# Redesigning a nanobody against an excisionase-like protein

The target is an excisionase-like protein from Edwardsiella tarda: MQKLLKLKEWNEQQPVKRCYGYILKAIKRGDIFPPPIKFGKEWCFEEKATYRMLTKRTSLMERINGETKKQRQ

The starting binder is a 118-residue nanobody: QVQLVESGGGLVQAGGSLRLSCAASGSTSDIYAMGWYRQAPGKQRDFLAVINNQGYTFYADSVKGRFTISRDNAKNTAYLQMNSLKVEDTAVYYCAADTFDPDEDSYWGQGTQVTVSS

The predicted pose of the binder on its target:
């Protein structure tokens, strides 16, 4: 919580490393939680920031058709 | 081209409250984040709080629980509600805005003085 990581450092700590373009698109879509903050030109992430679980989309699909368990992977 | 104008600073007694405003104008559609910083005499500028375009907030430990950042997207305005003010909160408070463009520097306001008396 108290320390923010720059994008490259944060990416290196993720189980699957991704390119800058992917990460930027994920930020724009809101797929990373807590969402990063920006200090000037630097994207900064809380250490605990991760790609969102499918929980939001799973909850929506549960309300629509109840198939969310099949999309856990 | 984003212009930021802070307002709401002034003199307040310790324990009091103050609300700062930061109105953005110009090319505001690409603003991702708005934030508040402060600079006390003889010190470096310190980060206080930031809010992104989705309403997510992040606070410096020194102000967590006392300060609240909020944003009115229709007015392109960010607010900093400051409660339980202490003499050490005396500083010039600055608003900043950042866009998605990685090559664009932060936009800064002129600053507004907050003075907390005991």
């Amino acid at each position: 919580m108290q320390k923010l990581l720059k994008l490259k450092e944060w990416n290196e700590q993720q189980p699957v490393k991704r390119c800058y373009g992917y990460i930027l698109k994920a930020i724009k879509r809101g797929d990373i939680f807590p969402p990063p903050i920006k200090f000037g030109k630097e994207w900064c992430f809380e250490e605990k920031a991760t790609y969102r679980m499918l929980t939001k989309r799973t909850s929506l699909m549960e309300r629509i058709n109840g198939e969310t368990k099949k999309q856990r992977q | 081209q984003v212009q930021l104008v802070e307002s709401g600073g002034g003199l307040v007694q310790a324990g009091g409250s103050l609300r700062l405003s930061c109105a953005a104008s110009g090319s505001t559609s690409d603003i991702y984040a708005m934030g508040w910083y402060r600079q006390a005499p003889g010190k470096q500028r310190d980060f206080l709080a930031v809010i992104n375009n989705q309403g997510y907030t992040f606070y410096a430990d020194s102000v967590k629980g006392r300060f609240t950042i909020s944003r009115d997207n229709a007015k392109n305005t960010a607010y900093l509600q400051m409660n339980s003010l202490k003499v050490e909160d005396t500083a010039v408070y600055y608003c900043a805005a950042d866009t998605f463009d990685p090559d664009e520097d932060s936009y800064w306001g002129q600053g507004t003085q907050v003075t907390v008396s005991s």

Residues are numbered sequentially along each chain, not by an antibody scheme. Every structure and binding verdict here comes from computation, with no experiment behind it.

The nanobody sits across a strand of the target. Its CDR3 hydrogen-bonds to target K38 and G40 and forms a salt bridge with K41. Binder Y32 and F100 lean on target W43, while CDR2 covers the target's F33 to I37 stretch and reaches L4 and E46. Framework residues Y37 and F47 meet target F39. Each variant is made from the best design so far, the incumbent, and substitutions always refer to the binder.

1. If built, would a variant with F to Y at position 58 and F to L at position 100 outbind the starting design? Probably not; it is predicted to fall short. F58 lies against target L4, I37 and E46, and F100 against K28 and W43. The variant has no reliable placement, so we cannot tell whether the added hydroxyl, the lost ring or their combination is responsible.

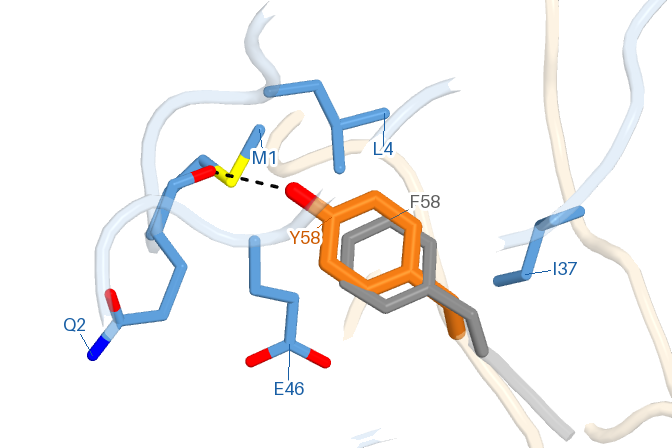
F to Y at position 58 near target L4, I37 and E46, with the old side chain gray, the new one orange and target residues blue. In every panel, a dashed line is a polar contact in that particular model; the text counts only contacts that most of the models share.

2. How do Y to D at position 32, F to Y at 58 and T to L at 99 alter recognition of the target? Predicted recognition worsens, and no dependable pose emerges. Y32 rests on target I27 and W43 and hydrogen-bonds to the P36 backbone, while T99 binds K38 through its main chain. A short, charged aspartate seems a poor stand-in for that tyrosine, though it is not tested alone.

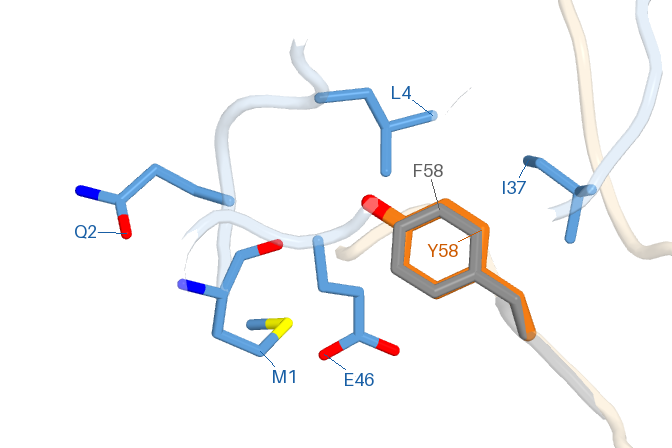
F to Y at position 58, with the variant laid onto the earlier pose near target L4, I37 and E46.

3. Is the interaction likely to be reinforced by A to Q at position 33 and F to Y at 58? Yes, the predicted gain is large. A33 has no lasting contact, whereas Q33 lies along target K38 and hydrogen-bonds to its backbone. Y58 keeps L4 and I37, trading E46 for Q2. The glutamine's reach is an attractive explanation, since Y58 also appears in both earlier losses, but neither substitution is isolated. Both carry forward in the new incumbent.

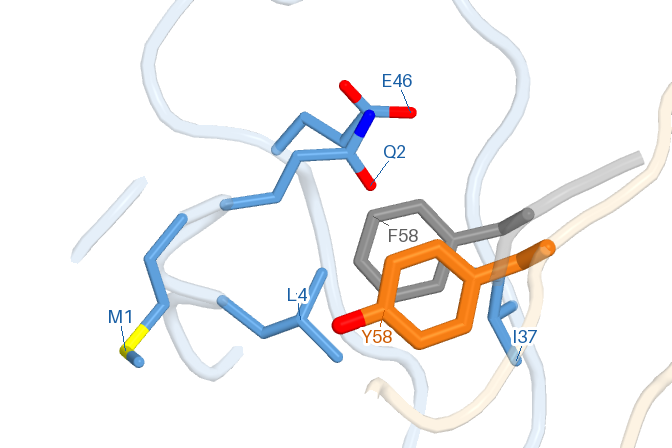
F to Y at position 58 beside target Q2, L4, I37 and E46.

4. Would Q to N at position 33 with Y to E at 56 beat the incumbent? Probably not; predicted binding falls far short. Asparagine, one carbon shorter, loses the bond to the target's K38 backbone and only grazes P36 and K38. E56 still touches target F33 and P35 and adds a salt bridge to R52, while binder Y58 regains target E46. Those gains apparently cannot offset the lost reach at 33, the lost ring at 56, or both.

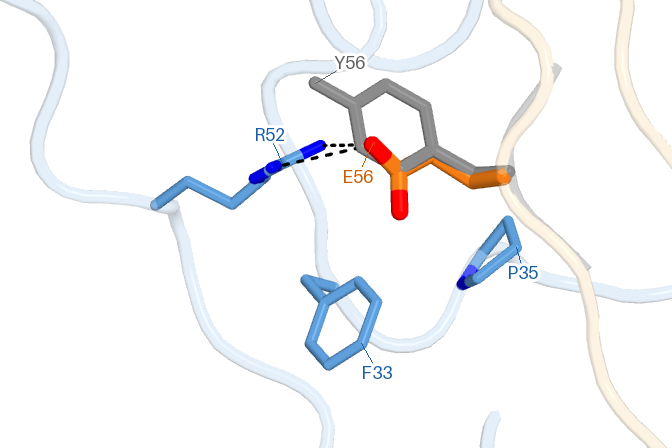
Y to E at position 56 near target F33, P35 and R52, with the old binder laid onto the new pose.

5. What do F to L at position 100 and E to D at 104 do to recognition? It is predicted to stay about the same, so the incumbent remains. Leucine gives up target I27 but holds K28 and W43, suggesting that an aromatic ring is optional here. Either acid at 104 only skims the target around K38 and K41. Binder Y37 also picks up target F39, with no evident benefit.

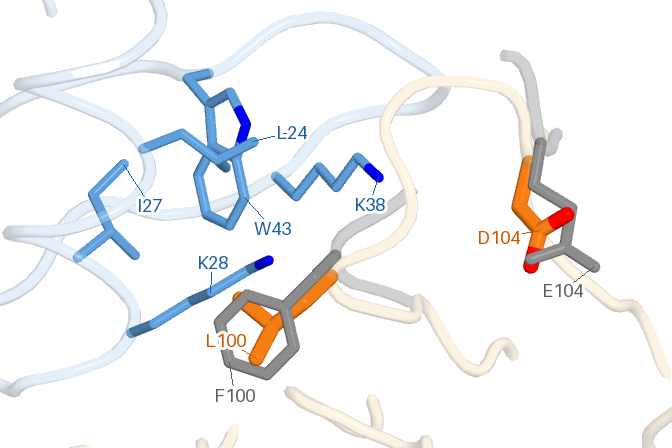
F to L at position 100 and E to D at 104, with target I27, K28, K38 and W43.

6. Are F to Q at position 100 and P to Y at 102 likely to strengthen the interaction? No, they are predicted to undermine it. Y102 leaves the proline's contact with target Y20 to lie against L24, K28 and W43, hydrogen-bonding to the L24 backbone. But Q100 drops out of steady contact, and binder Y32 loses target I27. The new tyrosine may be an incomplete replacement for a hydrophobic side chain at 100.

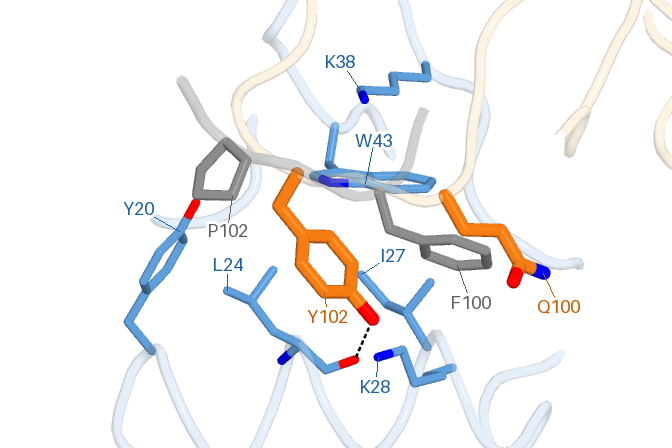
P to Y at position 102 and F to Q at 100, with target Y20, L24, K28 and W43.

7. Suppose we combine F to L at position 100 with D to S at 103: would that outbind the incumbent? Probably not; they are predicted to be about even, and the incumbent stays. Leucine again keeps target K28 and W43 without I27. Aspartate and serine both just brush target K41, so the charge at 103 seems to contribute little.

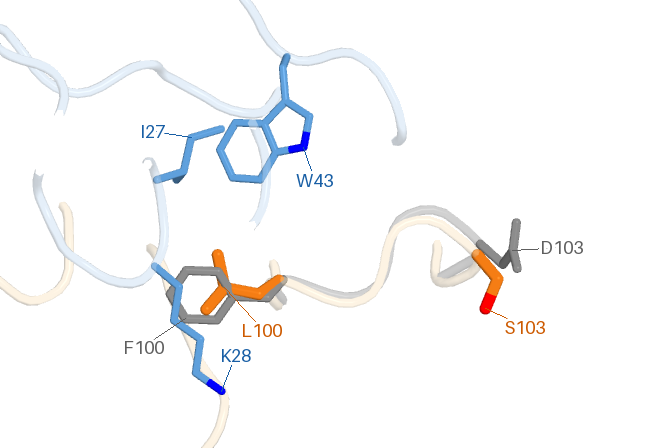
F to L at position 100 and D to S at 103, with the old binder laid onto the new pose near target I27, K28 and W43.

8. How does recognition respond to Y to F at position 56, D to K at 98 and D to N at 105? In the prediction it worsens sharply, leaving no trustworthy pose. The incumbent's Y56 contacts target F33 and P35, and its two aspartates sit against K38 and K41. Removing both acids and adding a lysine could repel those target lysines, although the lost hydroxyl at 56 may matter too.

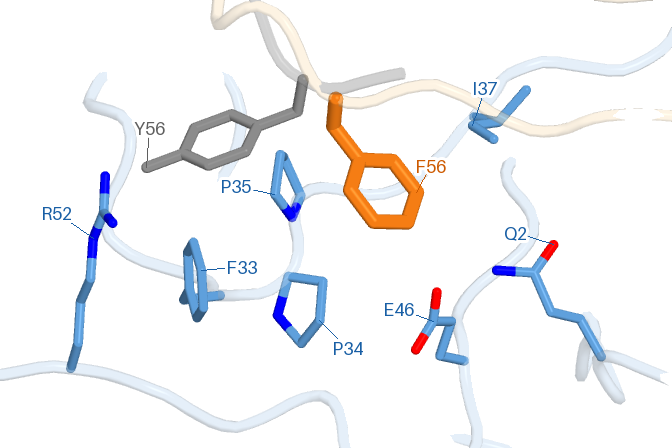
Y to F at position 56 among target F33, P34, P35 and E46.

9. Should Y to E at position 32, N to S at 52 and Y to H at 58 reinforce the interaction? No, predicted binding is much weaker, and the binder cannot be placed with confidence. N52 only grazes target P35, but Y32 covers I27, P36 and W43, and Y58 covers Q2, L4 and I37. Putting more polar residues on both largely nonpolar patches is a plausible cause.

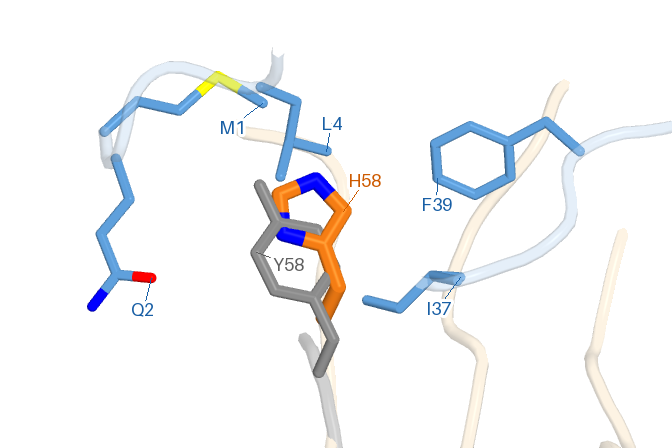
Y to H at position 58 near target Q2, L4 and I37.

10. Would a variant with V to E at position 50 and D to P at 105 bind better than the incumbent? Probably not; it is predicted to be far behind, with no settled pose. V50 meets target I37, an unwelcoming neighbor for a charge. Proline removes the acid beside target K41 and restricts the CDR3 backbone. Either could account for the loss.

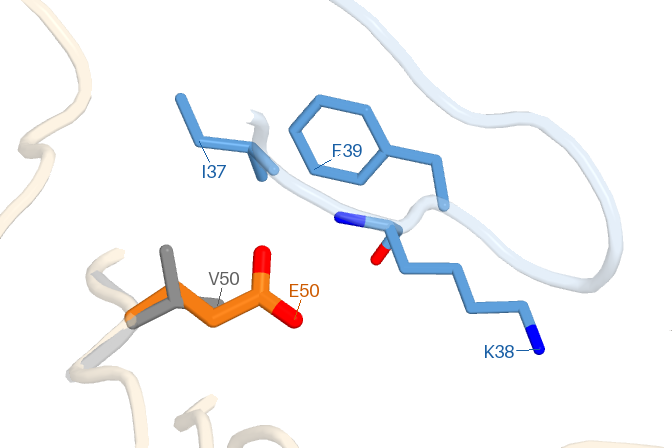
V to E at position 50, with the variant laid onto the earlier pose near target I37, K38 and F39.

11. How is recognition changed by Y to D at position 32 and D to G at 103? Predicted recognition is far worse, and the placement is uncertain. D103 hardly reaches target K41, and serine was tolerated there, although glycine could loosen the loop. Suspicion falls mainly on losing Y32, with its ring against target I27 and W43 and its bond to the P36 backbone.

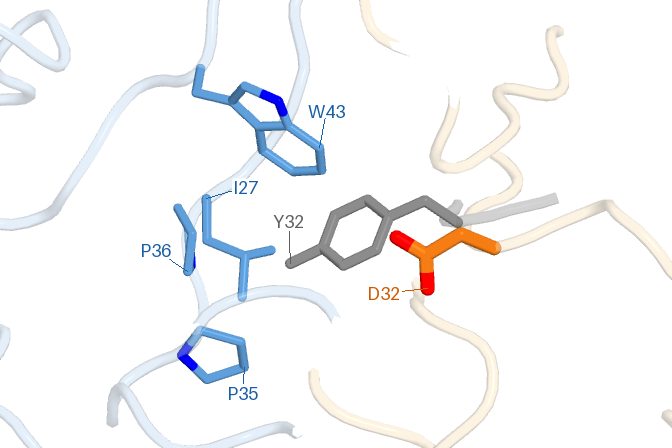
Y to D at position 32 beside target I27, P35, P36 and W43.

12. Is the interface likely to gain from D to S at position 98 and S to T at 106? Yes, binding is predicted to improve. Serine keeps the aspartate's contact with target K38, so a negative charge appears unnecessary at 98. S106 only brushes target G40, whereas T106 hydrogen-bonds to its backbone, perhaps because the branched side chain holds its hydroxyl in place. The credit is shared, and both join the incumbent.

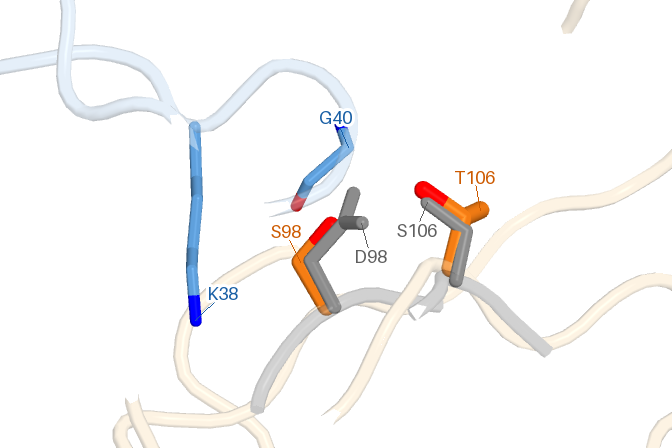
D to S at position 98 and S to T at 106, beside target K38 and G40.

13. If made, would V to N at position 50 with T to W at 99 overtake the incumbent? Probably not; it is expected to bind less well. N50 still touches target I37, but puts a polar amide against hydrocarbon. W99 keeps the main-chain bond to K38 and adds no contact. Elsewhere, binder F100 gains target L24 and I27, while Y32 loses I27 and S98 loses K38, hinting at an unhelpful shift in the loops.

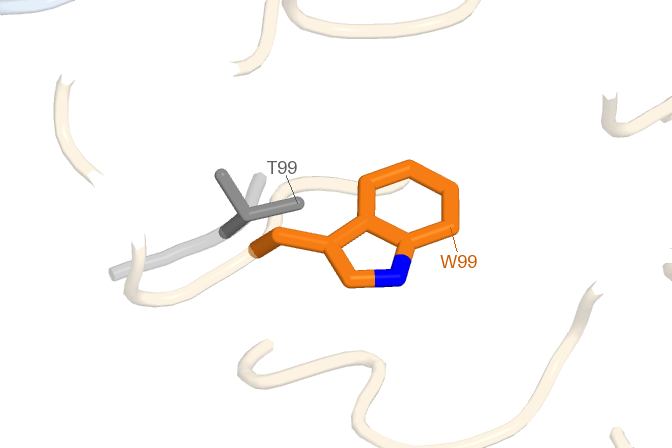
T to W at position 99, with no target residue close enough to be drawn.

14. How do G to M at position 55, Y to T at 56 and D to G at 101 affect recognition? It is predicted to deteriorate greatly, with no credible pose. In this incumbent, Y56 spans target F33, P34 and P35 and hydrogen-bonds to E46, which threonine is probably too short to do. G55 has no steady contact and D101 binds K38 through its backbone, but removing one glycine and adding another could reshape both loops.

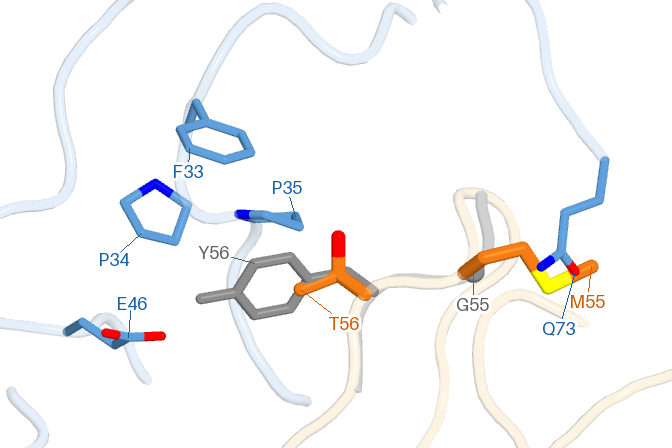
Y to T at position 56 and G to M at 55, with the variant laid onto the earlier pose near target F33, P34, P35 and E46.

15. Are N to H at position 52, Q to N at 54 and F to L at 100 likely to reinforce the interaction? Yes, the prediction is for stronger binding. H52 settles against target P35, which asparagine only grazed, and flat rings often suit proline. Position 54 stays peripheral, shifting from target G30 toward P35 and R52, and L100 retains K28 and W43. Histidine is a reasonable but unproven source of the gain. All three carry forward.

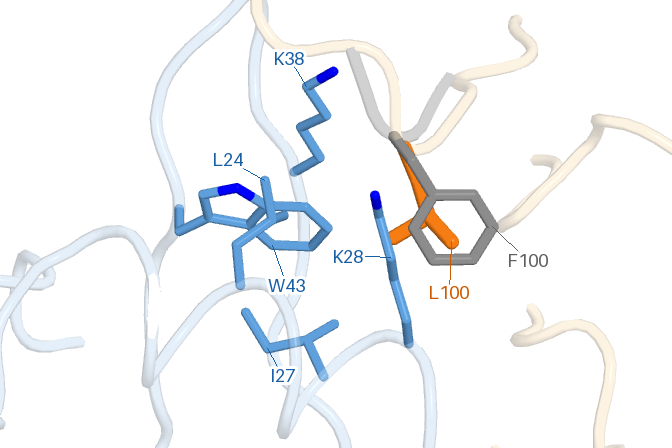
F to L at position 100 near target L24, I27, K28 and W43.

16. Would Y to H at position 58 with D to N at 103 outperform the incumbent? Probably not; predicted binding is weaker. H58 keeps target I37 and E46 and gains a hydrogen bond to the latter, but lets go of Q2 and L4. Position 103 remains marginal beside target K41, so the smaller ring's reduced coverage is the likelier cause.

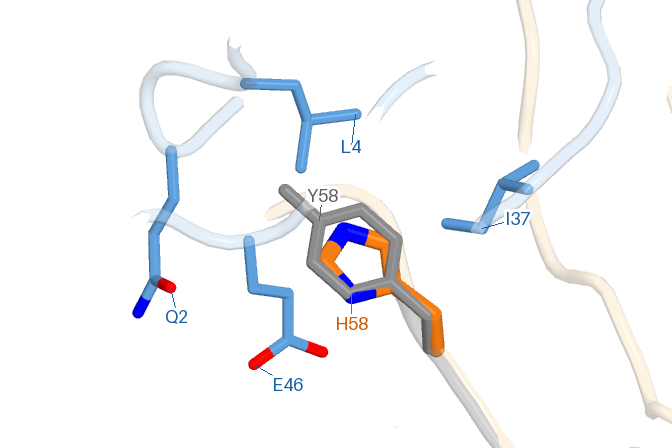
Y to H at position 58 beside target Q2, L4, I37 and E46.

17. What happens to recognition with Y to M at position 32, Y to I at 56 and L to F at 100? It is predicted to worsen greatly, and no convincing pose remains. Phenylalanine has served against target K28 and W43 before, which points to the tyrosines. Their replacements are hydrophobic, but offer neither rings nor hydroxyls to reproduce the hydrogen bonds to target P36 and E46.

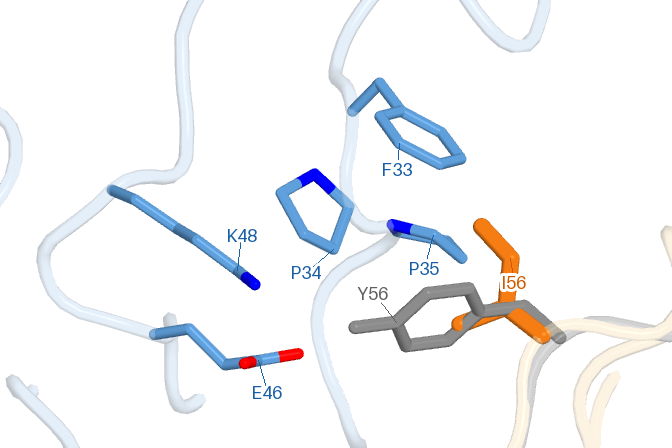
Y to I at position 56, with the variant laid onto the earlier pose near target F33, P34, P35 and E46.

The best design overall is variant 15: QVQLVESGGGLVQAGGSLRLSCAASGSTSDIYQMGWYRQAPGKQRDFLAVIHNNGYTYYADSVKGRFTISRDNAKNTAYLQMNSLKVEDTAVYYCAASTLDPDEDTYWGQGTQVTVSS

It differs from the start by carrying Q33, H52, N54, Y58, S98, L100 and T106. Its interface is modelled with confidence, and it is predicted to bind far better than the starting design.

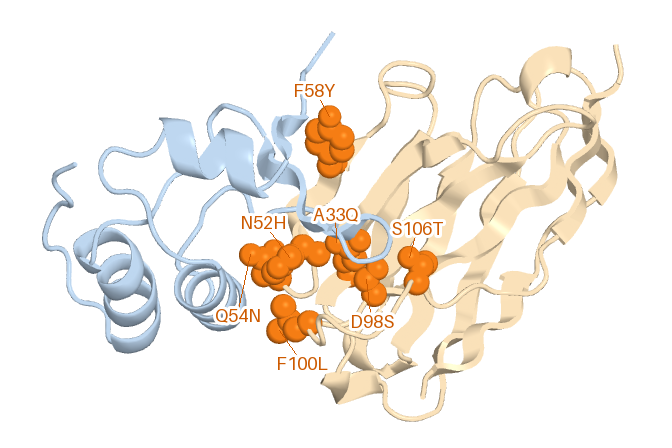
The final complex, with the target pale blue, the binder pale orange and side chains that differ from the start as orange spheres.

So what does this target want? The predictions favor hydrogen bonds to its exposed backbone: from binder Y32 to P36, from Q33 to K38, and from T106 to G40. The main chain at binder positions 99 and 101 also holds target K38. Position 33 appears to need glutamine's length, while a small, neutral serine serves at 98.

Around those bonds, the predictions favor broad packing. That means tyrosines at binder positions 32, 56 and 58, valine at 50 against target I37, histidine at 52 against P35, and leucine or phenylalanine at 100 against K28 and W43. Framework Y37 and F47 cover target F39, though neither was varied. Positions 103 and 104 seem to tolerate modest changes.

The predictions disfavor variants that replace Y32 or Y56, put polar groups at 50 or 100, shrink the ring at 58, or strip the acid from 105 beside target K41. Because substitutions always came in groups, these preferences are inferences. A new salt bridge or hydrogen bond is no guarantee of better predicted binding when existing contacts are lost along the way.